User: The target is mouse StAR-related lipid transfer protein 4 (Stard4), with this sequence: ASISTKLQNTLIQYHSIKEDEWRVAKKVKDVTVWRKPSEEFNGYLYKAQGVMDDVVNNVIDHIRPGPWRLDWDRLMTSLDVLEHFEENCCVMRYTTAGQLLNIISPREFVDFSYTVGYEEGLLSCGVSVEWSETRPEFVRGYNHPCGWFCVPLKDSPSQSLLTGYIQTDLRGMIPQSAVDTAMASTLANFYSDLRKGLR

The starting binder is a nanobody: QVQLVESGGGLVQAGGSLRLSCAASGDTFRNRAMGWYRQAPGKQRELVAAITLSGSTTYGDSVKGRFTISRGNAKNTVYLQMNSLSVEDTAVYYCAMGMVLQWNSTWEVYFEYWGQGTQVTVSS

Backbone model:
Amino acid sequence: ASISTKLQNTLIQYHSIKEDEWRVAKKVKDVTVWRKPSEEFNGYLYKAQGVMDDVVNNVIDHIRPGPWRLDWDRLMTSLDVLEHFEENCCVMRYTTAGQLLNIISPREFVDFSYTVGYEEGLLSCGVSVEWSETRPEFVRGYNHPCGWFCVPLKDSPSQSLLTGYIQTDLRGMIPQSAVDTAMASTLANFYSDLRKGLR
Amino acid sequence: QVQLVESGGGLVQAGGSLRLSCAASGDTFRNRAMGWYRQAPGKQRELVAAITLSGSTTYGDSVKGRFTISRGNAKNTVYLQMNSLSVEDTAVYYCAMGMVLQWNSTWEVYFEYWGQGTQVTVSS
Repeated sequence: ASISTKLQNTLIQYHSIKEDEWRVAKKVKDVTVWRKPSEEFNGYLYKAQGVMDDVVNNVIDHIRPGPWRLDWDRLMTSLDVLEHFEENCCVMRYTTAGQLLNIISPREFVDFSYTVGYEEGLLSCGVSVEWSETRPEFVRGYNHPCGWFCVPLKDSPSQSLLTGYIQTDLRGMIPQSAVDTAMASTLANFYSDLRKGLR
Repeated sequence: QVQLVESGGGLVQAGGSLRLSCAASGDTFRNRAMGWYRQAPGKQRELVAAITLSGSTTYGDSVKGRFTISRGNAKNTVYLQMNSLSVEDTAVYYCAMGMVLQWNSTWEVYFEYWGQGTQVTVSS
């Protein structure tokens, strides 16, 4: 099977995980972040959910690889598309800023990215791939299968429901409490920053 | 767009040797695993050999000890040295290129690009 199909099916499986398997990790206004142990690595699978005041296509266009991501995402410091396969499918390399007073130093990721229809909306998903070139100013992290589901709100079609699944191995020597704090905060900040970017 | 072009196939006597080559276009070769598959008439395509970015290799059971996969990163080329050939090795041999990623705690290769194939015929 192709990476795209297997990745899509994995995210749909995560989207079907029953509510009682999740534990709340953080709530900020109308955004909730949950987590459960990951099956991919020694860490957590995070789920986040919140309403966006925009239509699905525009929300996903601001998340997927493209020209808008660096305008709003204060954590992401660079994004390069390394290979194009199709309009909805690429390999990208991106970097993130240091976090928690640089307890988490800057990271880089090389991810396969795939965007596809899901119900009345879209799914933009990804997973890291092996890449031989490294750079000394970054620690190479690894995103296990991850993605964002975005569907219209049923009785409010100018709004959409955005649900994310994230499981990132930051690598390196980081205290677990710092990892846990950074992941939950990053997801909550993602929503607030994206909302500002969509305005 | 990646293109994979196989060469080196042909007719060979049983017990003989052949060396297959597969040249890859573009800049992606050094960041990919490479593989050789084969398909005999009426059979499913089967893995012959694979080599990772770091040079680690895997072989199908029927070819271990007789076939050797190698890669020349400077030439964007993967090779398959085939020794002690038998009639059972007759097949179309396909070059493949893929990404390496971790899935279900296991490192796996996903072959996304395939060559057109080269015929190897072993006569008795």

Where does it sit?

Expert: With residues numbered sequentially along each chain, the site spans the target's N-terminal helix (Ile3, Lys6, Leu7), strands bearing hydrophobic residues (Phe85, Phe112, Val129) and acidic ones (Glu83, Glu130), and nearby loops. All structures and effects on binding here are computational predictions, presumably reasonable but not measured. Each mutant is compared with the reference, the best design so far.

User: In CDR3, Trp103 rests against target Lys6, Leu7, Thr10 and Pro145, and Trp107 against target Glu130 and Tyr142. Is the W103D, W107H mutant predicted to bind less well than the start?

Expert: Yes, weaker binding is predicted. Asp103 only grazes target Glu130, and His107 makes no lasting contact. Losing two broad rings probably leaves less surface buried, though their shares cannot be separated.

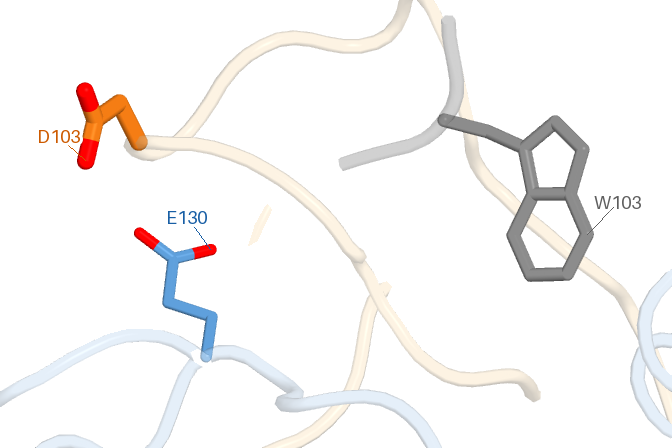
W103D near target Glu130, with the old side chain gray, the new one orange and target residues blue. These views use one predicted model apiece and draw its polar contacts as dashes; the text goes by what most predictions agree on, which may be fewer bonds.

User: Asn31 in CDR1 touches target Trp131 and hydrogen-bonds to Ser132, while binder Glu108 forms a salt bridge with target Lys6. Does combining N31L, W107M and E108D help or hurt?

Expert: It is predicted to hurt badly, and no reliable bound arrangement emerges. Leucine cannot make side-chain hydrogen bonds, methionine lacks a ring, and aspartate has a shorter reach. Any of these could contribute.

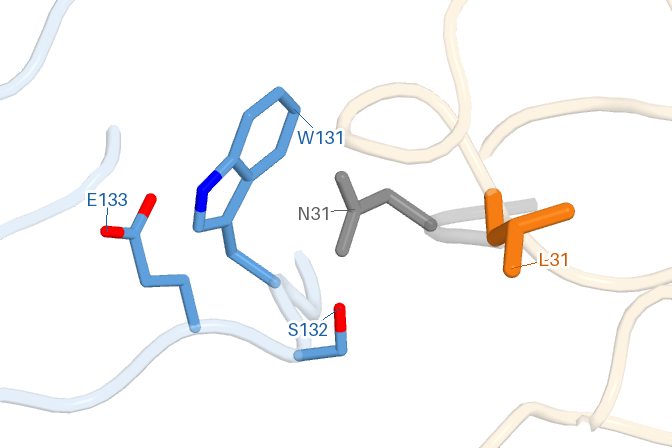
N31L beside target Trp131, Ser132 and Glu133.

User: Arg32 in CDR1 pairs with target Glu83, and Met99 in CDR3 lies against target Ile3, Phe85, Phe112 and Val129. Evaluate R32Y, M99F and W107Y together: better binder, worse binder, or equivalent?

Expert: A better binder by prediction, and the new reference. Tyr32 leans on target Trp131, Phe99 nestles among target Phe85, Val91, Phe112 and Val129, and Tyr107 still touches target Glu130. Aromatic packing may outweigh the lost salt bridge, but no single mutation can take the credit.

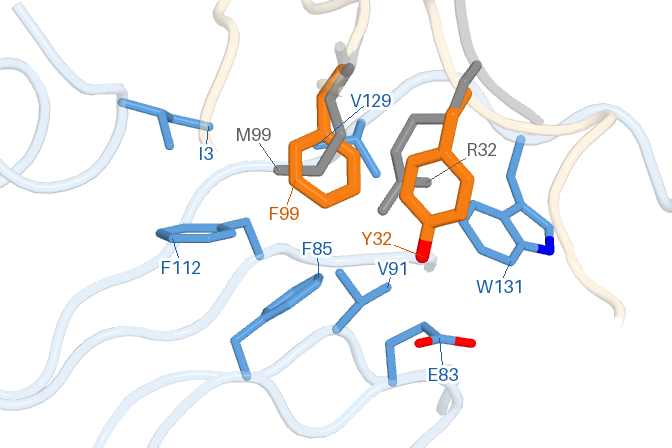
M99F and R32Y among target Glu83, Phe85, Val91, Phe112, Val129 and Trp131.

User: With Phe99 in that hydrophobic cluster, is weaker binding expected from F99N?

Expert: Yes, much weaker binding is expected, and the nanobody cannot be placed with confidence. A small polar amide probably fills the space poorly and gives up water for little return.

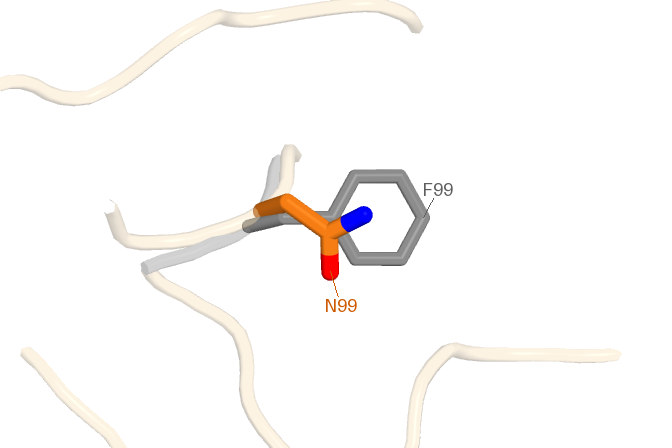
F99N, with the old binder laid onto the new pose.

User: Nearby, binder Leu101 touches target Ile3 and Val129. Does L101D, together with F99M and Y107W, help or hurt?

Expert: It hurts greatly in the prediction, leaving no dependable pose. Met99 and Trp107 are both accommodated in the start, so suspicion falls on placing a charged aspartate against hydrophobic residues, although this mutant does not isolate it.

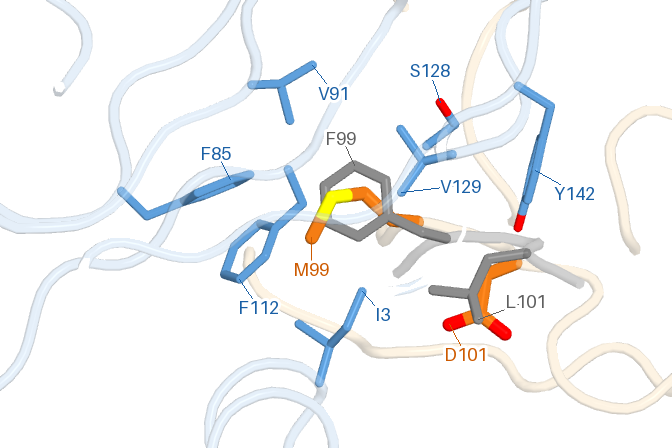
F99M and L101D with target Ile3, Phe85, Phe112 and Val129.

User: Asp27 in CDR1 sits near target Glu83, another negative charge. Is D27Y better, worse or equivalent?

Expert: Worse, as modelled. Tyr27 only brushes Glu83. Binder Thr28 loses its contact with target Trp131 and bonds to Glu83 through its backbone instead of its side chain, while binder Tyr32 and Met97 gain packing. Removing the repulsion ought to be favorable, so the contacts do not clearly explain this.

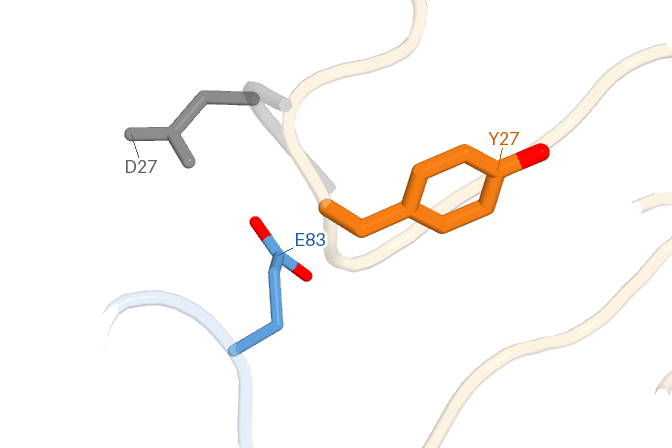
D27Y beside target Glu83.

User: Binder Tyr32 leans on target Trp131. Is Y32N expected to bind less well than the reference?

Expert: Yes, far weaker binding is predicted, with no trustworthy placement of the binder. Asparagine is presumably too short and polar to replace the ring's packing.

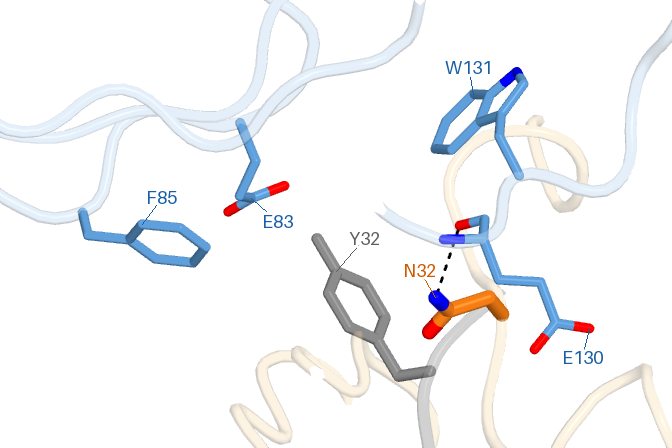
Y32N with target Glu83, Phe85, Glu130 and Trp131.

User: Back at binder Asp27, beside target Glu83, does D27F help or hurt?

Expert: It is predicted to help, and becomes the reference. Phe27 lightly touches target Glu83 and Phe85, which also gain packing from binder Tyr32 and Met97, respectively. Binder Thr28 adds a backbone hydrogen bond to Glu83 while keeping its side-chain bond. Charge removal cannot be the whole reason, since tyrosine does that too. The retained bond may be the difference.

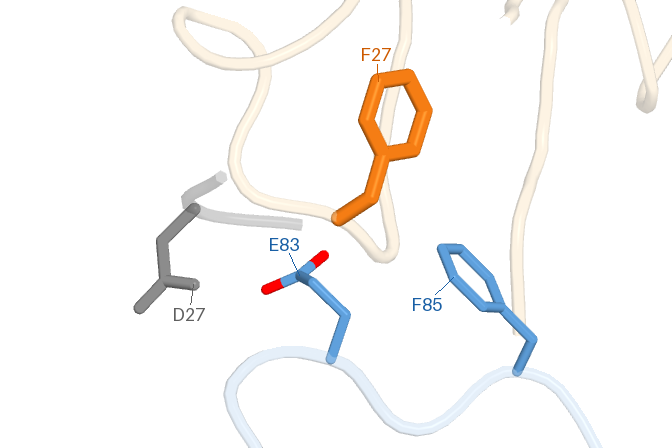
D27F beside target Glu83 and Phe85.

User: Thr28 now holds target Glu83 through both backbone and side chain. How does T28N rate: better, worse or equivalent?

Expert: Equivalent in predicted binding, so threonine stays. Asn28 keeps both bonds and adds one to the backbone of target Leu82, but binder Arg30 loses a salt bridge with target Glu133. These changes may cancel.

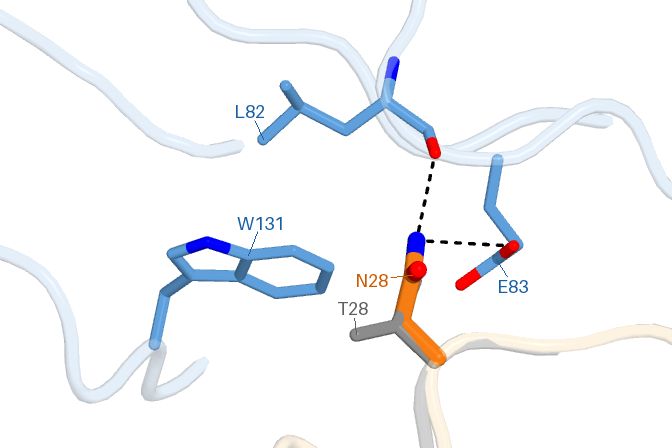
T28N with target Leu82, Glu83 and Trp131.

User: Val100 in CDR3 rests on target Glu130, and their backbones share a hydrogen bond. Is weaker binding predicted for V100S?

Expert: No, comparable binding is predicted, and the reference stands. Ser100 keeps those contacts and adds a hydrogen bond to Glu130. That gain may be offset by losing valine's branching, which favors an extended backbone.

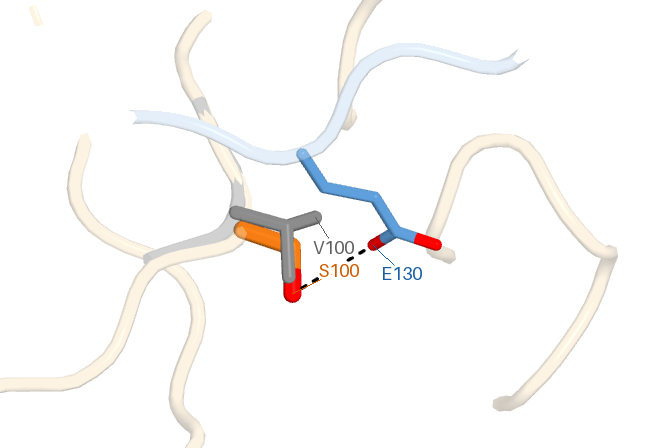
V100S against target Glu130.

User: At that same valine on target Glu130, does V100T help or hurt?

Expert: It helps, as computed, and is carried forward. Thr100 also hydrogen-bonds to Glu130, and binder Phe111 and Glu112 gain bonds to the backbone of target Ile3 and Ser4. Serine brings those too, so threonine's advantage plausibly lies in combining the hydroxyl with valine's branched shape.

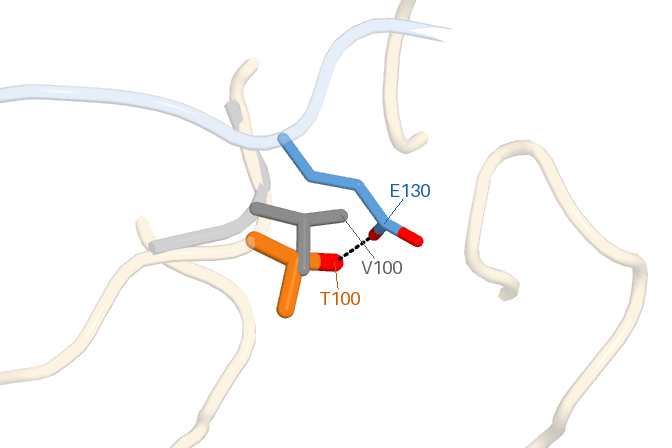
V100T against target Glu130.

User: Tyr32 now touches target Glu83, Phe85 and Trp131, hydrogen-bonding to the first. Gln102 in CDR3 lies against target Tyr142 and His144 and bonds to the backbone of target Glu40. Evaluate Y32L with Q102E: better, worse or equivalent?

Expert: A far worse binder, by prediction. Leu32 has no stable contact, and Glu102 keeps only a backbone bond to target Tyr142. Leucine lacks the ring and hydroxyl, while glutamate cannot donate glutamine's hydrogen bond and brings negative charge to an acidic site. Either could be responsible.

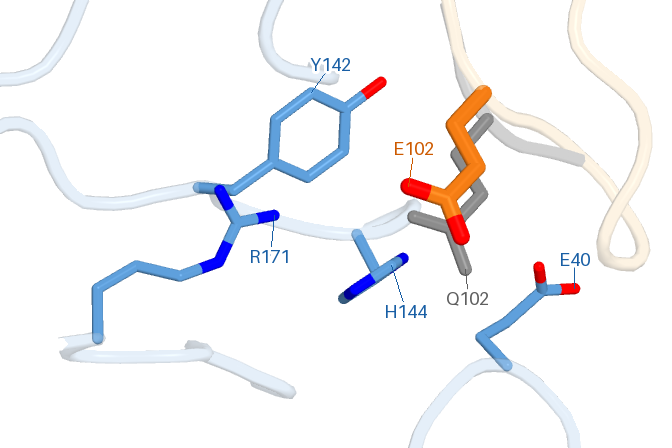
Q102E among target Glu40, Tyr142, His144 and Arg171.

User: Further along CDR3, the backbone of Asn104 bonds to target Glu40, Ser105 skims target Glu39 and Glu40, and Tyr107 now has no persistent contact. Would N104Y, S105Y and Y107V together be expected to weaken binding?

Expert: Yes, much weaker binding is expected. Both new tyrosines touch target Glu40, Tyr105 also engages target Phe41, and Val107 hardly reaches target Glu130. Elsewhere, Phe99 loses target Val91, Thr100 its side-chain bond to Glu130, and Phe111 its bond to target Ile3. The loop may gain peripheral contacts at the expense of its central fit.

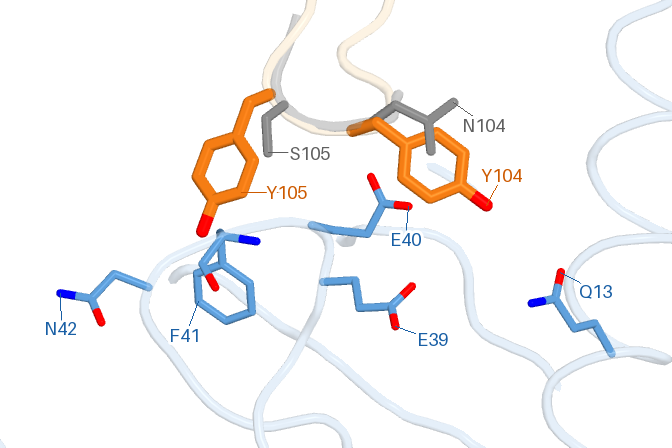
S105Y and N104Y near target Glu39, Glu40 and Phe41.

User: Given that Asn104 holds target Glu40 through its backbone, does N104H alone help or hurt?

Expert: Neither, in the prediction, so asparagine stays. His104 makes the same bond, which probably depends little on the side chain.

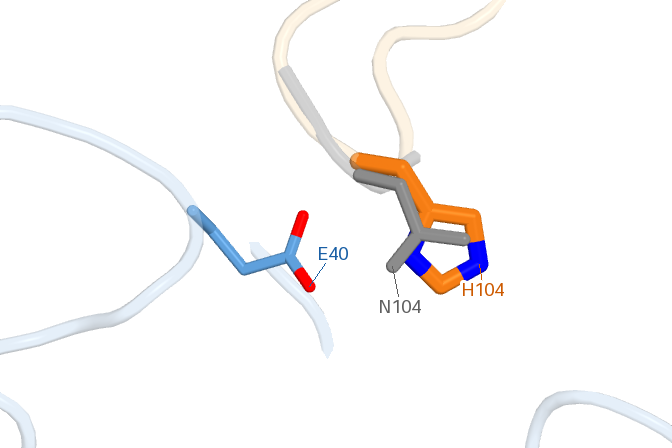
N104H beside target Glu40.

User: Which design is best overall?

Expert: The one carrying D27F, R32Y, M99F, V100T and W107Y, which has a confidently modelled interface and is predicted to bind far better than the start: QVQLVESGGGLVQAGGSLRLSCAASGFTFRNYAMGWYRQAPGKQRELVAAITLSGSTTYGDSVKGRFTISRGNAKNTVYLQMNSLSVEDTAVYYCAMGFTLQWNSTYEVYFEYWGQGTQVTVSS

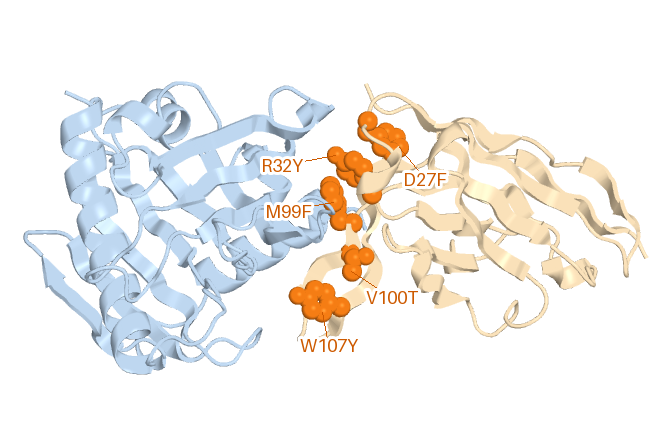
The final complex, with the target pale blue, the binder pale orange and side chains that differ from the start as orange spheres.

User: What does this target want from a binder?

Expert: The predictions favor a hydrophobic center in CDR3: phenylalanine at 99 against target Phe85, Val91, Phe112 and Val129, leucine at 101 beside it, and tryptophan at 103 on the target's helix. Next to these, they favor a branched hydroxyl side chain at 100 for target Glu130, and neutral glutamine at 102. The evidence for 101, 102 and 103 comes only from combined mutations.

In CDR1, they favor tyrosine at 32 against target Glu83, Phe85 and Trp131, and phenylalanine over aspartate or tyrosine at 27. Binder position 28 accepts threonine or asparagine, and 104 asparagine or histidine.

They argue against small polar residues at 32 or 99, and more tentatively against acids at 101 to 103 or remodelling 104, 105 and 107 at once. Extra contacts at the rim appear to be worth little if the center loosens.